Interviewer: The target is an unannotated Verrucomicrobiota protein, or possibly one domain of it: MFQVNFSEQSMHELNQLDTRSQMLLVEVVSSLTQDQLDHPNDELGRFQRNGKTYYRVRAGEFRIYFEQDKDGLFAHYILHKNTLSDFIFRFKLPVNEEFMAEQHDSFWKYLETIRHKEDETE

The starting nanobody, numbered sequentially along its chain, is: QLQLVESGGGLVQAGGSLRLSCTASGSVYLMGWFRQGPGKEREFVASIRWRDGSTYYADSVKGRFTISRDNAKNTLYLQMNSLKSEDTAVYYCAALQLPGPTTILLHWGKGTRVTVSS

In silico complex, binder last:
């Protein structure tokens, strides 16, 4: 079982959720095994960005984007599935699968835009 | 390391009641119950936030199960009424700790077996 650390943004997102969602998200991420990380599938995606390996795991209606480091797992973003669907729709992407949208640099720039807007409204 | 000790499992007739307990050895942020029936994946049952007592129930147990806590005894409870055969499972206590502002640790108990006979 991995120790999981959260970015300030992803921790803020987690804290907004009901107790069931908090429990399930943490359960899904912390129960991942090294074998699962080494053998990705539809539920646990693996991809490269700027020379680093990143992962996405599905936890019910949520997606957790994280990396592995020496201390365990580090969660960068927690997204509702509707956020990804909204991105695909608004950007008119010719894709119907999450892993294809994740390969677009525009997706990551969009996530950075959401983070900066949340910081400004604080 | 946080220790979680469950008790209260057993054999009960359909329509009967059981009360599960789980005592934690240290401070917790959130506690809950999961269960795993024969040949099934583990599923969420109920959860409670320790500080304010807010709760959440799986649809399959709403109205029949009540989650509660006793802060003085650091103990989580699950009152299970109107039990059905589909409630047969190993019940696991789970707890989330927040040792730092962005660090979450998940802990599991060893489980307690509940068998509902028809």
């Amino acid at each position: 079982m991995f120790q999981v650390n959260f970015s300030e943004q992803s921790m803020h997102e987690l804290n907004q959720l009901d107790t069931r969602s908090q429990m399930l998200l943490v359960e899904v991420v912390s129960s991942l095994t090294q074998d699962q990380l080494d053998h990705p599938n539809d539920e646990l995606g693996r991809f490269q960005r700027n020379g680093k390996t990143y992962y996405r795991v599905r936890a019910g209606e949520f997606r957790i984007y994280f990396e592995q480091d020496k201390d365990g797992l580090f969660a960068h973003y927690i997204l509702h599935k509707n956020t990804l669907s909204d991105f695909i729709f608004r950007f008119k992407l010719p894709v119907n699968e999450e892993f294809m949208a994740e390969q677009h640099d525009s997706f990551w720039k969009y996530l950075e835009t959401i983070r900066h807007k949340e910081d400004e409204t604080e | 390391q946080l220790q979680l000790v469950e008790s209260g499992g057993g054999l009960v007739q359909a329509g009967g009641s059981l009360r599960l307990s789980c005592t934690a050895s240290g401070s917790v942020y959130l506690m809950g119950w999961f269960r795993q029936g024969p040949g099934k994946e583990r599923e969420f049952v109920a959860s409670i936030r320790w500080r304010d007592g807010s709760t959440y129930y799986a649809d399959s147990v709403k109205g029949r199960f009540t989650i509660s806590r006793d802060n003085a005894k650091n103990t989580l409870y699950l009152q299970m009424n109107s039990l059905k055969s589909e409630d047969t499972a190993v019940y696991y206590c789970a707890a989330l700790q927040l040792p730092g502002p962005t660090t979450i640790l998940l802990h599991w108990g060893k489980g307690t077996r509940v068998t509902v006979s028809s």

Designer: All structures and binding effects here are computed predictions, not experimental measurements.

Interviewer: Do the nanobody mutations L30->T, Y56->K and I104->S together reduce binding?

Designer: Yes, predicted binding falls sharply. Originally, L30 rests against target T19, Q22 and M23, Y56 against target D18 and R20, and I104 against the target's hydrophobic F6, M11 and V26. The variant has no reliable pose. Lost nonpolar surface is a plausible cause, though no mutation can be singled out.

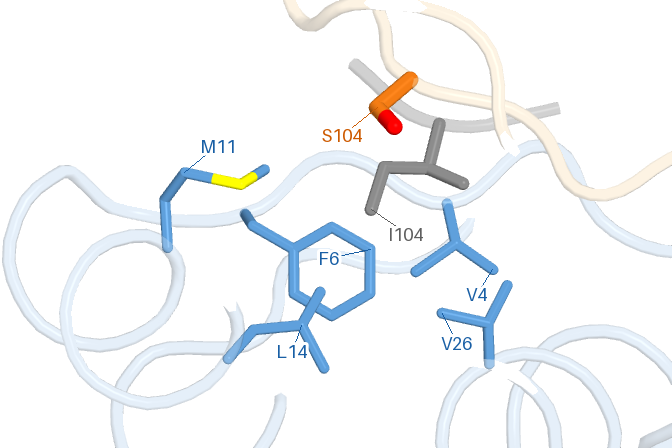
I104->S near target V4, F6, M11 and V26, with the old side chain gray, the new orange and target residues blue. The close-ups each come from a single predicted structure, whose polar contacts are dashed; the description keeps to bonds found in a majority of the models.

Interviewer: T102->L: good idea or bad idea for binding?

Designer: Good idea; predicted affinity rises, making this the best design so far. Both residues form a backbone hydrogen bond with target F6 and touch E8 and M11, but leucine probably suits the methionine better. Binder Y29 also gains a hydrogen bond to target N15.

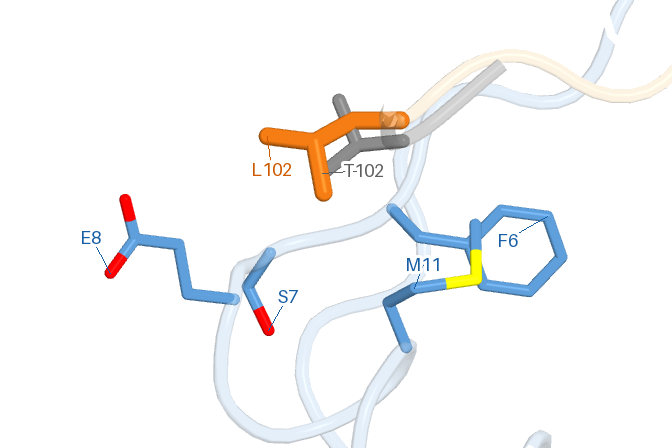
T102->L beside target F6, E8 and M11.

Interviewer: Would L102->D make a stronger or weaker candidate?

Designer: Much weaker, by prediction, with no dependable placement. Aspartate may put negative charge near target E8 while offering little to M11.

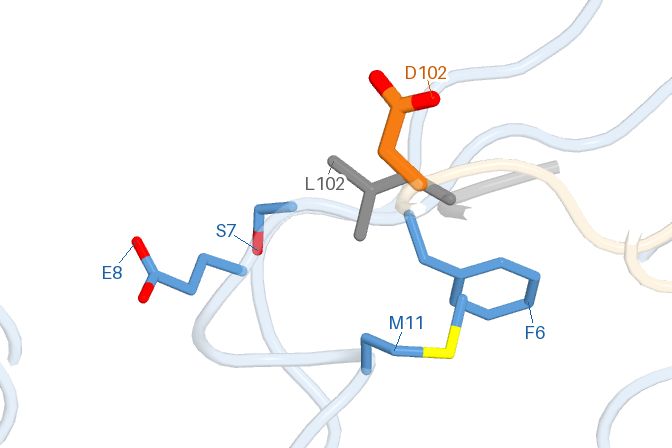
L102->D beside target F6, E8 and M11.

Interviewer: Does combining Y56->W, I104->L and L105->S reduce binding?

Designer: Yes, modelled binding drops steeply. W56 keeps tyrosine's partners, but L104 loses target V26, and S105 loses target Q3. A looser fit along this stretch may be responsible, though the mutations aren't separated.

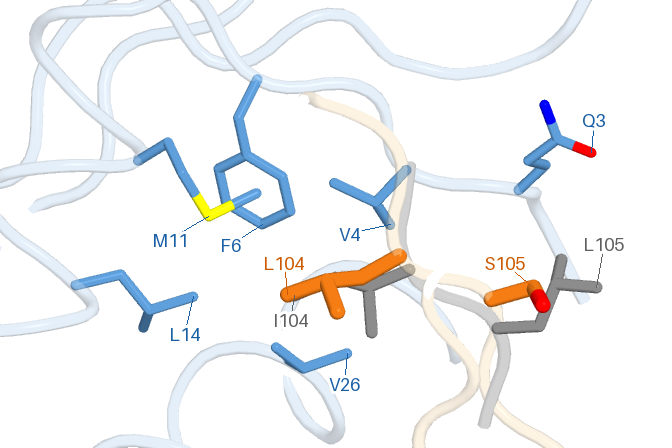
I104->L and L105->S near target Q3, V4, F6 and V26.

Interviewer: Is L96->I a good or bad idea?

Designer: Bad; predicted binding drops. Either side chain touches target M23 and V26, while binder Y29 loses its hydrogen bond to target N15. Branching closer to the backbone may shift the fit.

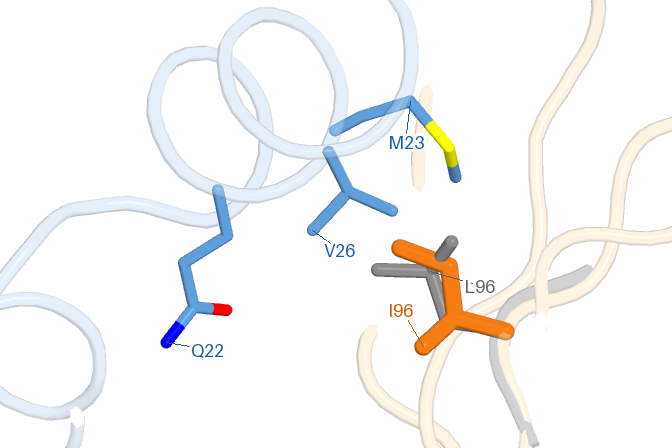
L96->I beside target M23 and V26.

Interviewer: Would L102->I be stronger or weaker?

Designer: Weaker, the predictions suggest. The backbone bond to target F6 survives, but packing against E8 and M11 disappears, and contacts gained elsewhere apparently don't compensate. Shape seems to matter beyond hydrophobicity.

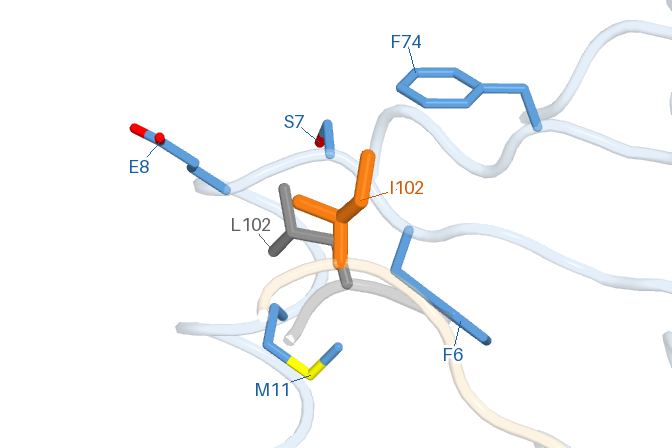
L102->I beside target F6, E8 and M11.

Interviewer: Do Y29->W, R51->S and S54->A reduce binding?

Designer: No, they increase predicted binding, and all three join the best design so far. Position 29 trades hydrogen bonds to target N15 and Q22 for contact with L14, still leaning on Q22. Before and after, position 51 has no lasting partner and 54 only grazes target T19. The credit can't be divided from this variant.

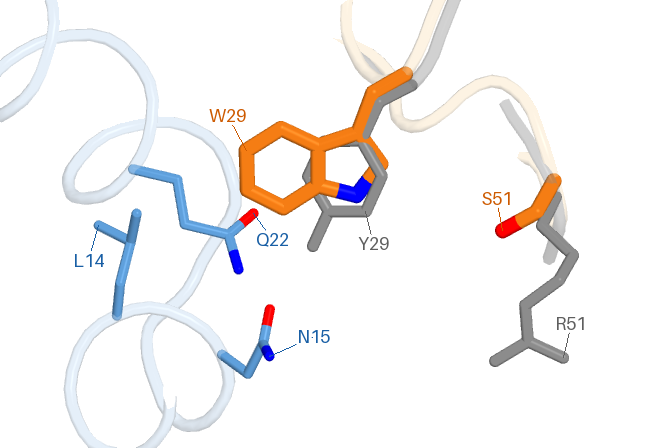
Y29->W and R51->S, with target L14, N15 and Q22.

Interviewer: W29->Y, L30->I and L102->T: good idea or bad?

Designer: Bad; computed affinity falls a long way. Y29 hydrogen-bonds to target N15 and Q22, and I30 adds target M23. However, T102 loses target E8 and M11, and binder L106 loses target M1 and S30. Those losses may outweigh the gains.

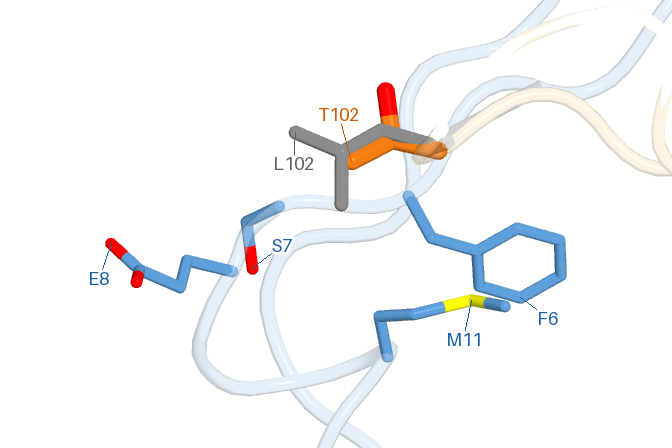
L102->T beside target F6, E8 and M11.

Interviewer: Would W29->Y alone be stronger or weaker?

Designer: Neither; it is predicted to be about equivalent, so W29 stays. Tyrosine's hydrogen bonds to target N15 and Q22 may offset losing L14. This suggests tryptophan alone doesn't account for the gain seen alongside R51->S and S54->A, which the contacts leave unexplained.

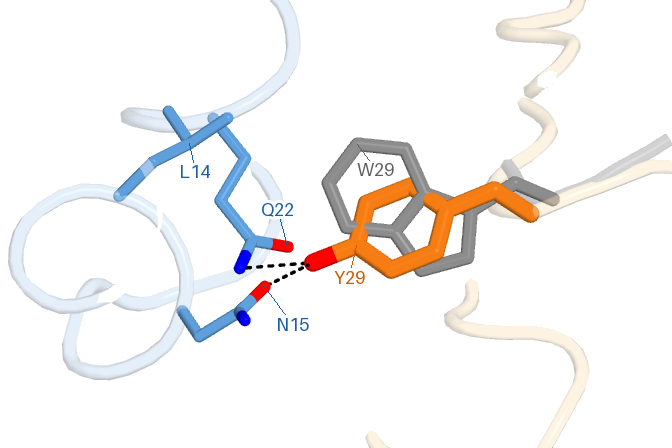
W29->Y beside target L14, N15 and Q22.

Interviewer: Do L30->E, L96->V and T103->K reduce binding?

Designer: Yes, greatly, in the prediction. E30 exchanges target Q22 for M23, V96 retains target M23 and V26, and K103 loses threonine's hydrogen bond to target N5. That lost bond and a charge at the packed position 30 are both suspects.

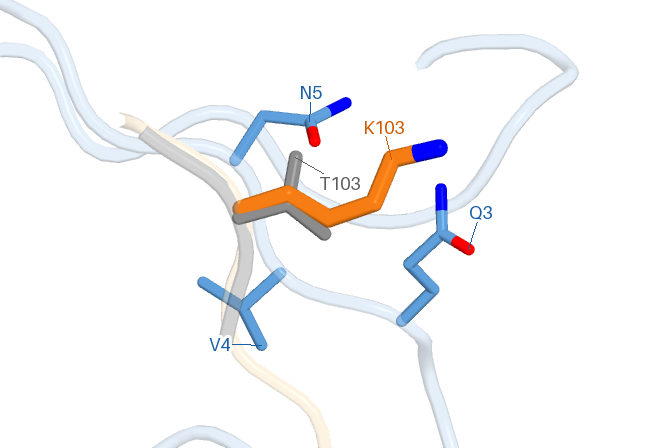
T103->K beside target Q3, V4 and N5.

Interviewer: Are S47->G, L98->Y and L102->Y a good idea?

Designer: A bad one; expected binding plunges, and no trustworthy pose emerges. Glycine removes the hydroxyl that can bond to target T19, while two tyrosines might crowd target M11, where L102 packs and L98 only brushes.

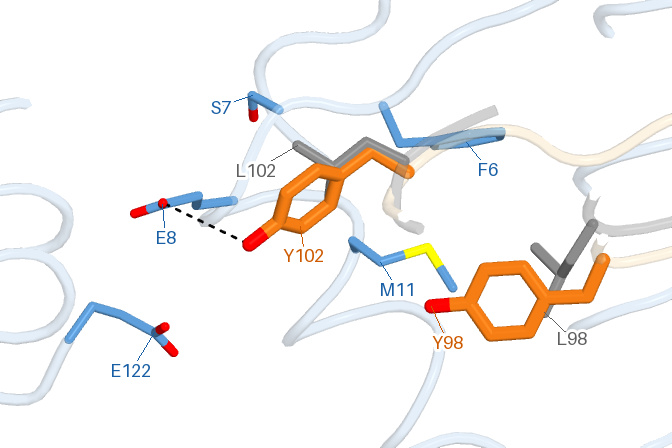
L102->Y and L98->Y, with target F6, E8 and M11.

Interviewer: Would L102->N be a stronger or weaker candidate?

Designer: Neither; modelled binding holds, and leucine stays. Asparagine keeps the backbone bond and contact with target M11, adding hydrogen bonds to target E8 and the F6 backbone. Well-placed polar bonds can apparently substitute for leucine's nonpolar surface.

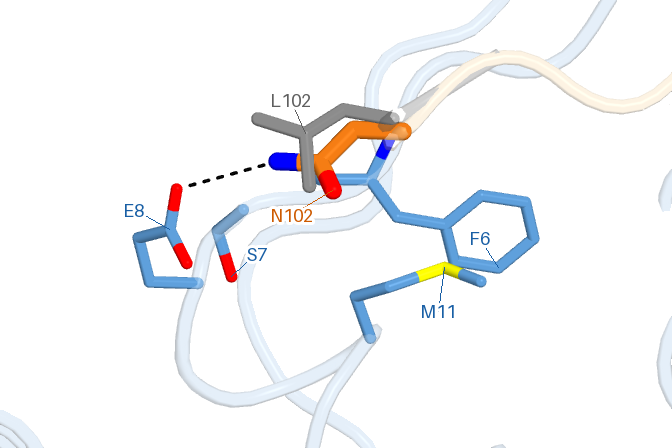
L102->N beside target F6, E8 and M11.

Interviewer: Does W29->H reduce binding?

Designer: Yes, the predicted loss is large. Histidine loses target L14 and scarcely reaches Q22. The smaller ring seems to supply neither tryptophan's packing nor tyrosine's hydrogen bonds.

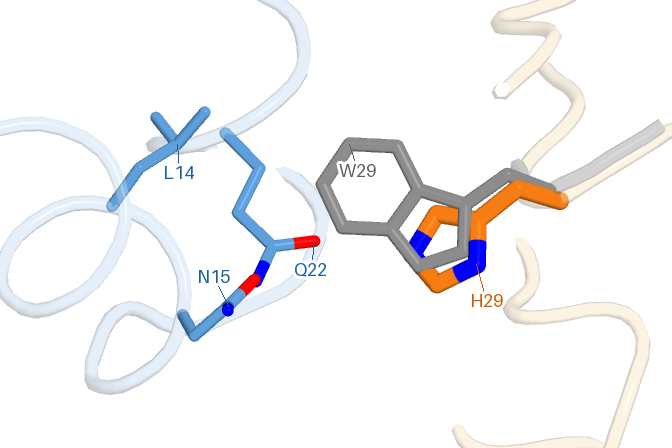
W29->H beside target L14, N15 and Q22.

Interviewer: L30->W: good idea or bad?

Designer: Bad; computed binding drops heavily, leaving no convincing complex. Leucine sits against T19 and Q22 on a target helix, where tryptophan is probably too bulky.

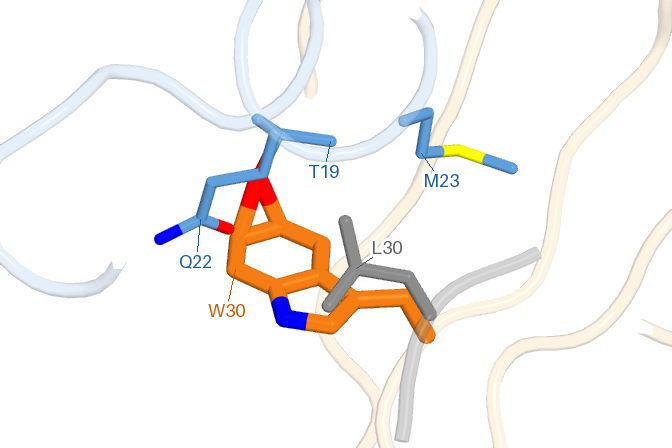
L30->W beside target T19, Q22 and M23.

Interviewer: Would L102->D be stronger or weaker, now that the best design so far carries W29, S51 and A54?

Designer: Weaker again, by prediction. This time there is a pose, preserving the backbone bond to target F6 but losing E8 and M11. Since the similarly sized asparagine is tolerated, charge is the likely problem.

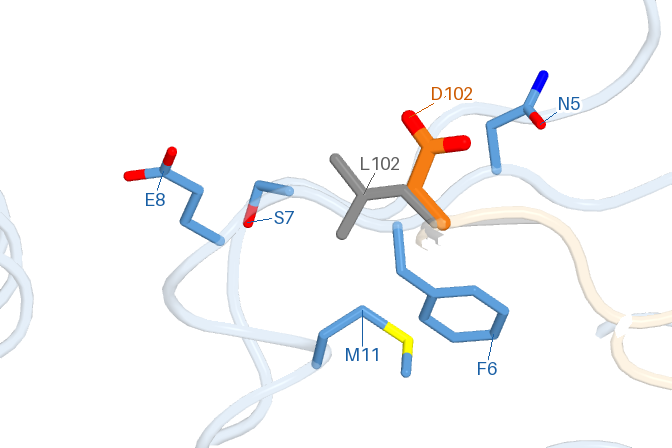
L102->D beside target N5, F6, E8 and M11.

Interviewer: Do W29->Y, L96->G and L105->Y reduce binding?

Designer: Yes, predicted binding is far lower, with no reliable arrangement. W29->Y alone is about neutral, so suspicion falls on stripping away the side chain that covers target M23 and V26, or on enlarging the one beside target Q3.

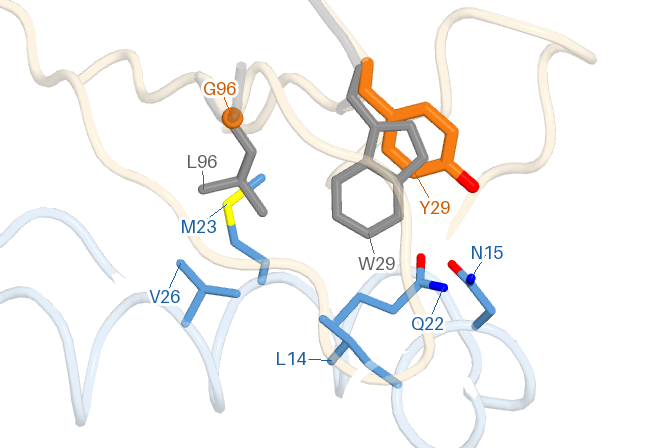
W29->Y and L96->G, overlaid on the earlier design's pose, with target L14, Q22, M23 and V26.

Interviewer: V28->T, W29->Y and L98->Y: good or bad for binding?

Designer: Bad; modelled affinity falls sharply. Position 28 has no stable partner either way. Y98 settles against target M11, but position 29 loses target L14 and hardly meets Q22. Perhaps the added bulk displaces that loop, though no mutation is isolated.

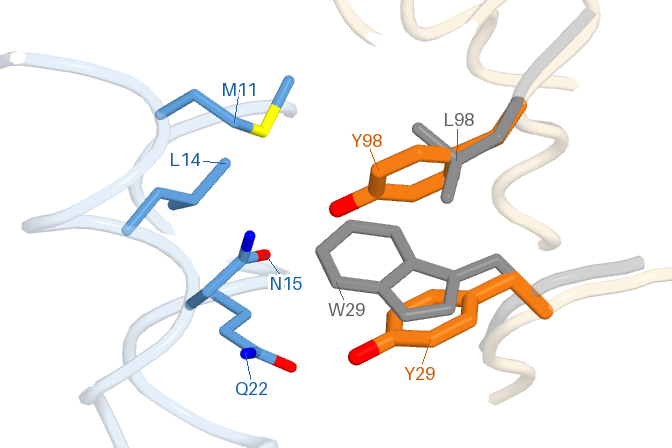
W29->Y and L98->Y near target M11, L14 and Q22.

Interviewer: Would I104->L, L105->T and L106->K be stronger or weaker?

Designer: Far weaker, the predictions say. K106 forms a salt bridge with target E27 but gives up M1 and S30. L104 again loses target V26, and T105 loses target Q3. One charge pair apparently cannot replace that much packing.

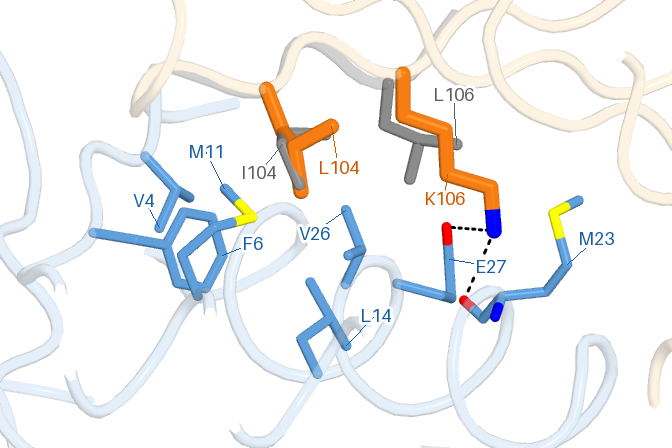
I104->L and L106->K near target F6, M11, V26 and E27.

Interviewer: Does P99->I reduce binding?

Designer: No, predicted binding increases, and the mutation is kept. Proline has no persistent contact, and isoleucine only skims target Q3, which hardly explains the gain. Removing proline's backbone constraint may help the loop settle.

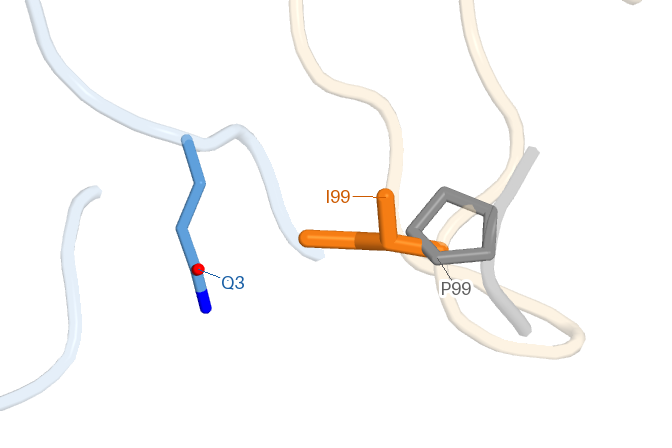
P99->I beside target Q3.

Interviewer: Which design is best overall?

Designer: That last variant, predicted to bind far better than the start. It carries Y29->W, R51->S, S54->A, P99->I and T102->L: QLQLVESGGGLVQAGGSLRLSCTASGSVWLMGWFRQGPGKEREFVASIRWSDGATYYADSVKGRFTISRDNAKNTLYLQMNSLKSEDTAVYYCAALQLIGPLTILLHWGKGTRVTVSS

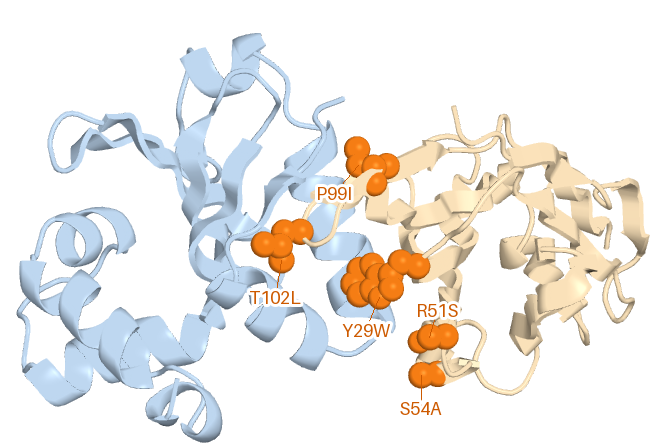
The final complex, target pale blue and binder pale orange, with side chains that differ from the start as orange spheres.

Interviewer: What does this target want from a binder?

Designer: The predictions favor backbone pairing of binder positions 102 and 104 with the target strand at F6 and V4. At 102, they prefer leucine or asparagine, both reaching target M11, and disfavor aspartate, isoleucine and threonine. Keeping T103 bonded to target N5, I104 against target V26, and leucines at 105 and 106 looks sensible, though that evidence comes from combined mutations.

Against the target helices, they favor tryptophan or tyrosine at 29 and leucines at 30 and 96. Binder F34, F44, S47, R49, Y56 and W108 complete the modelled interface, mostly along target D18 to E27. The changes to avoid here are histidine at 29, tryptophan's bulk at 30, and even the seemingly mild swap to isoleucine at 96.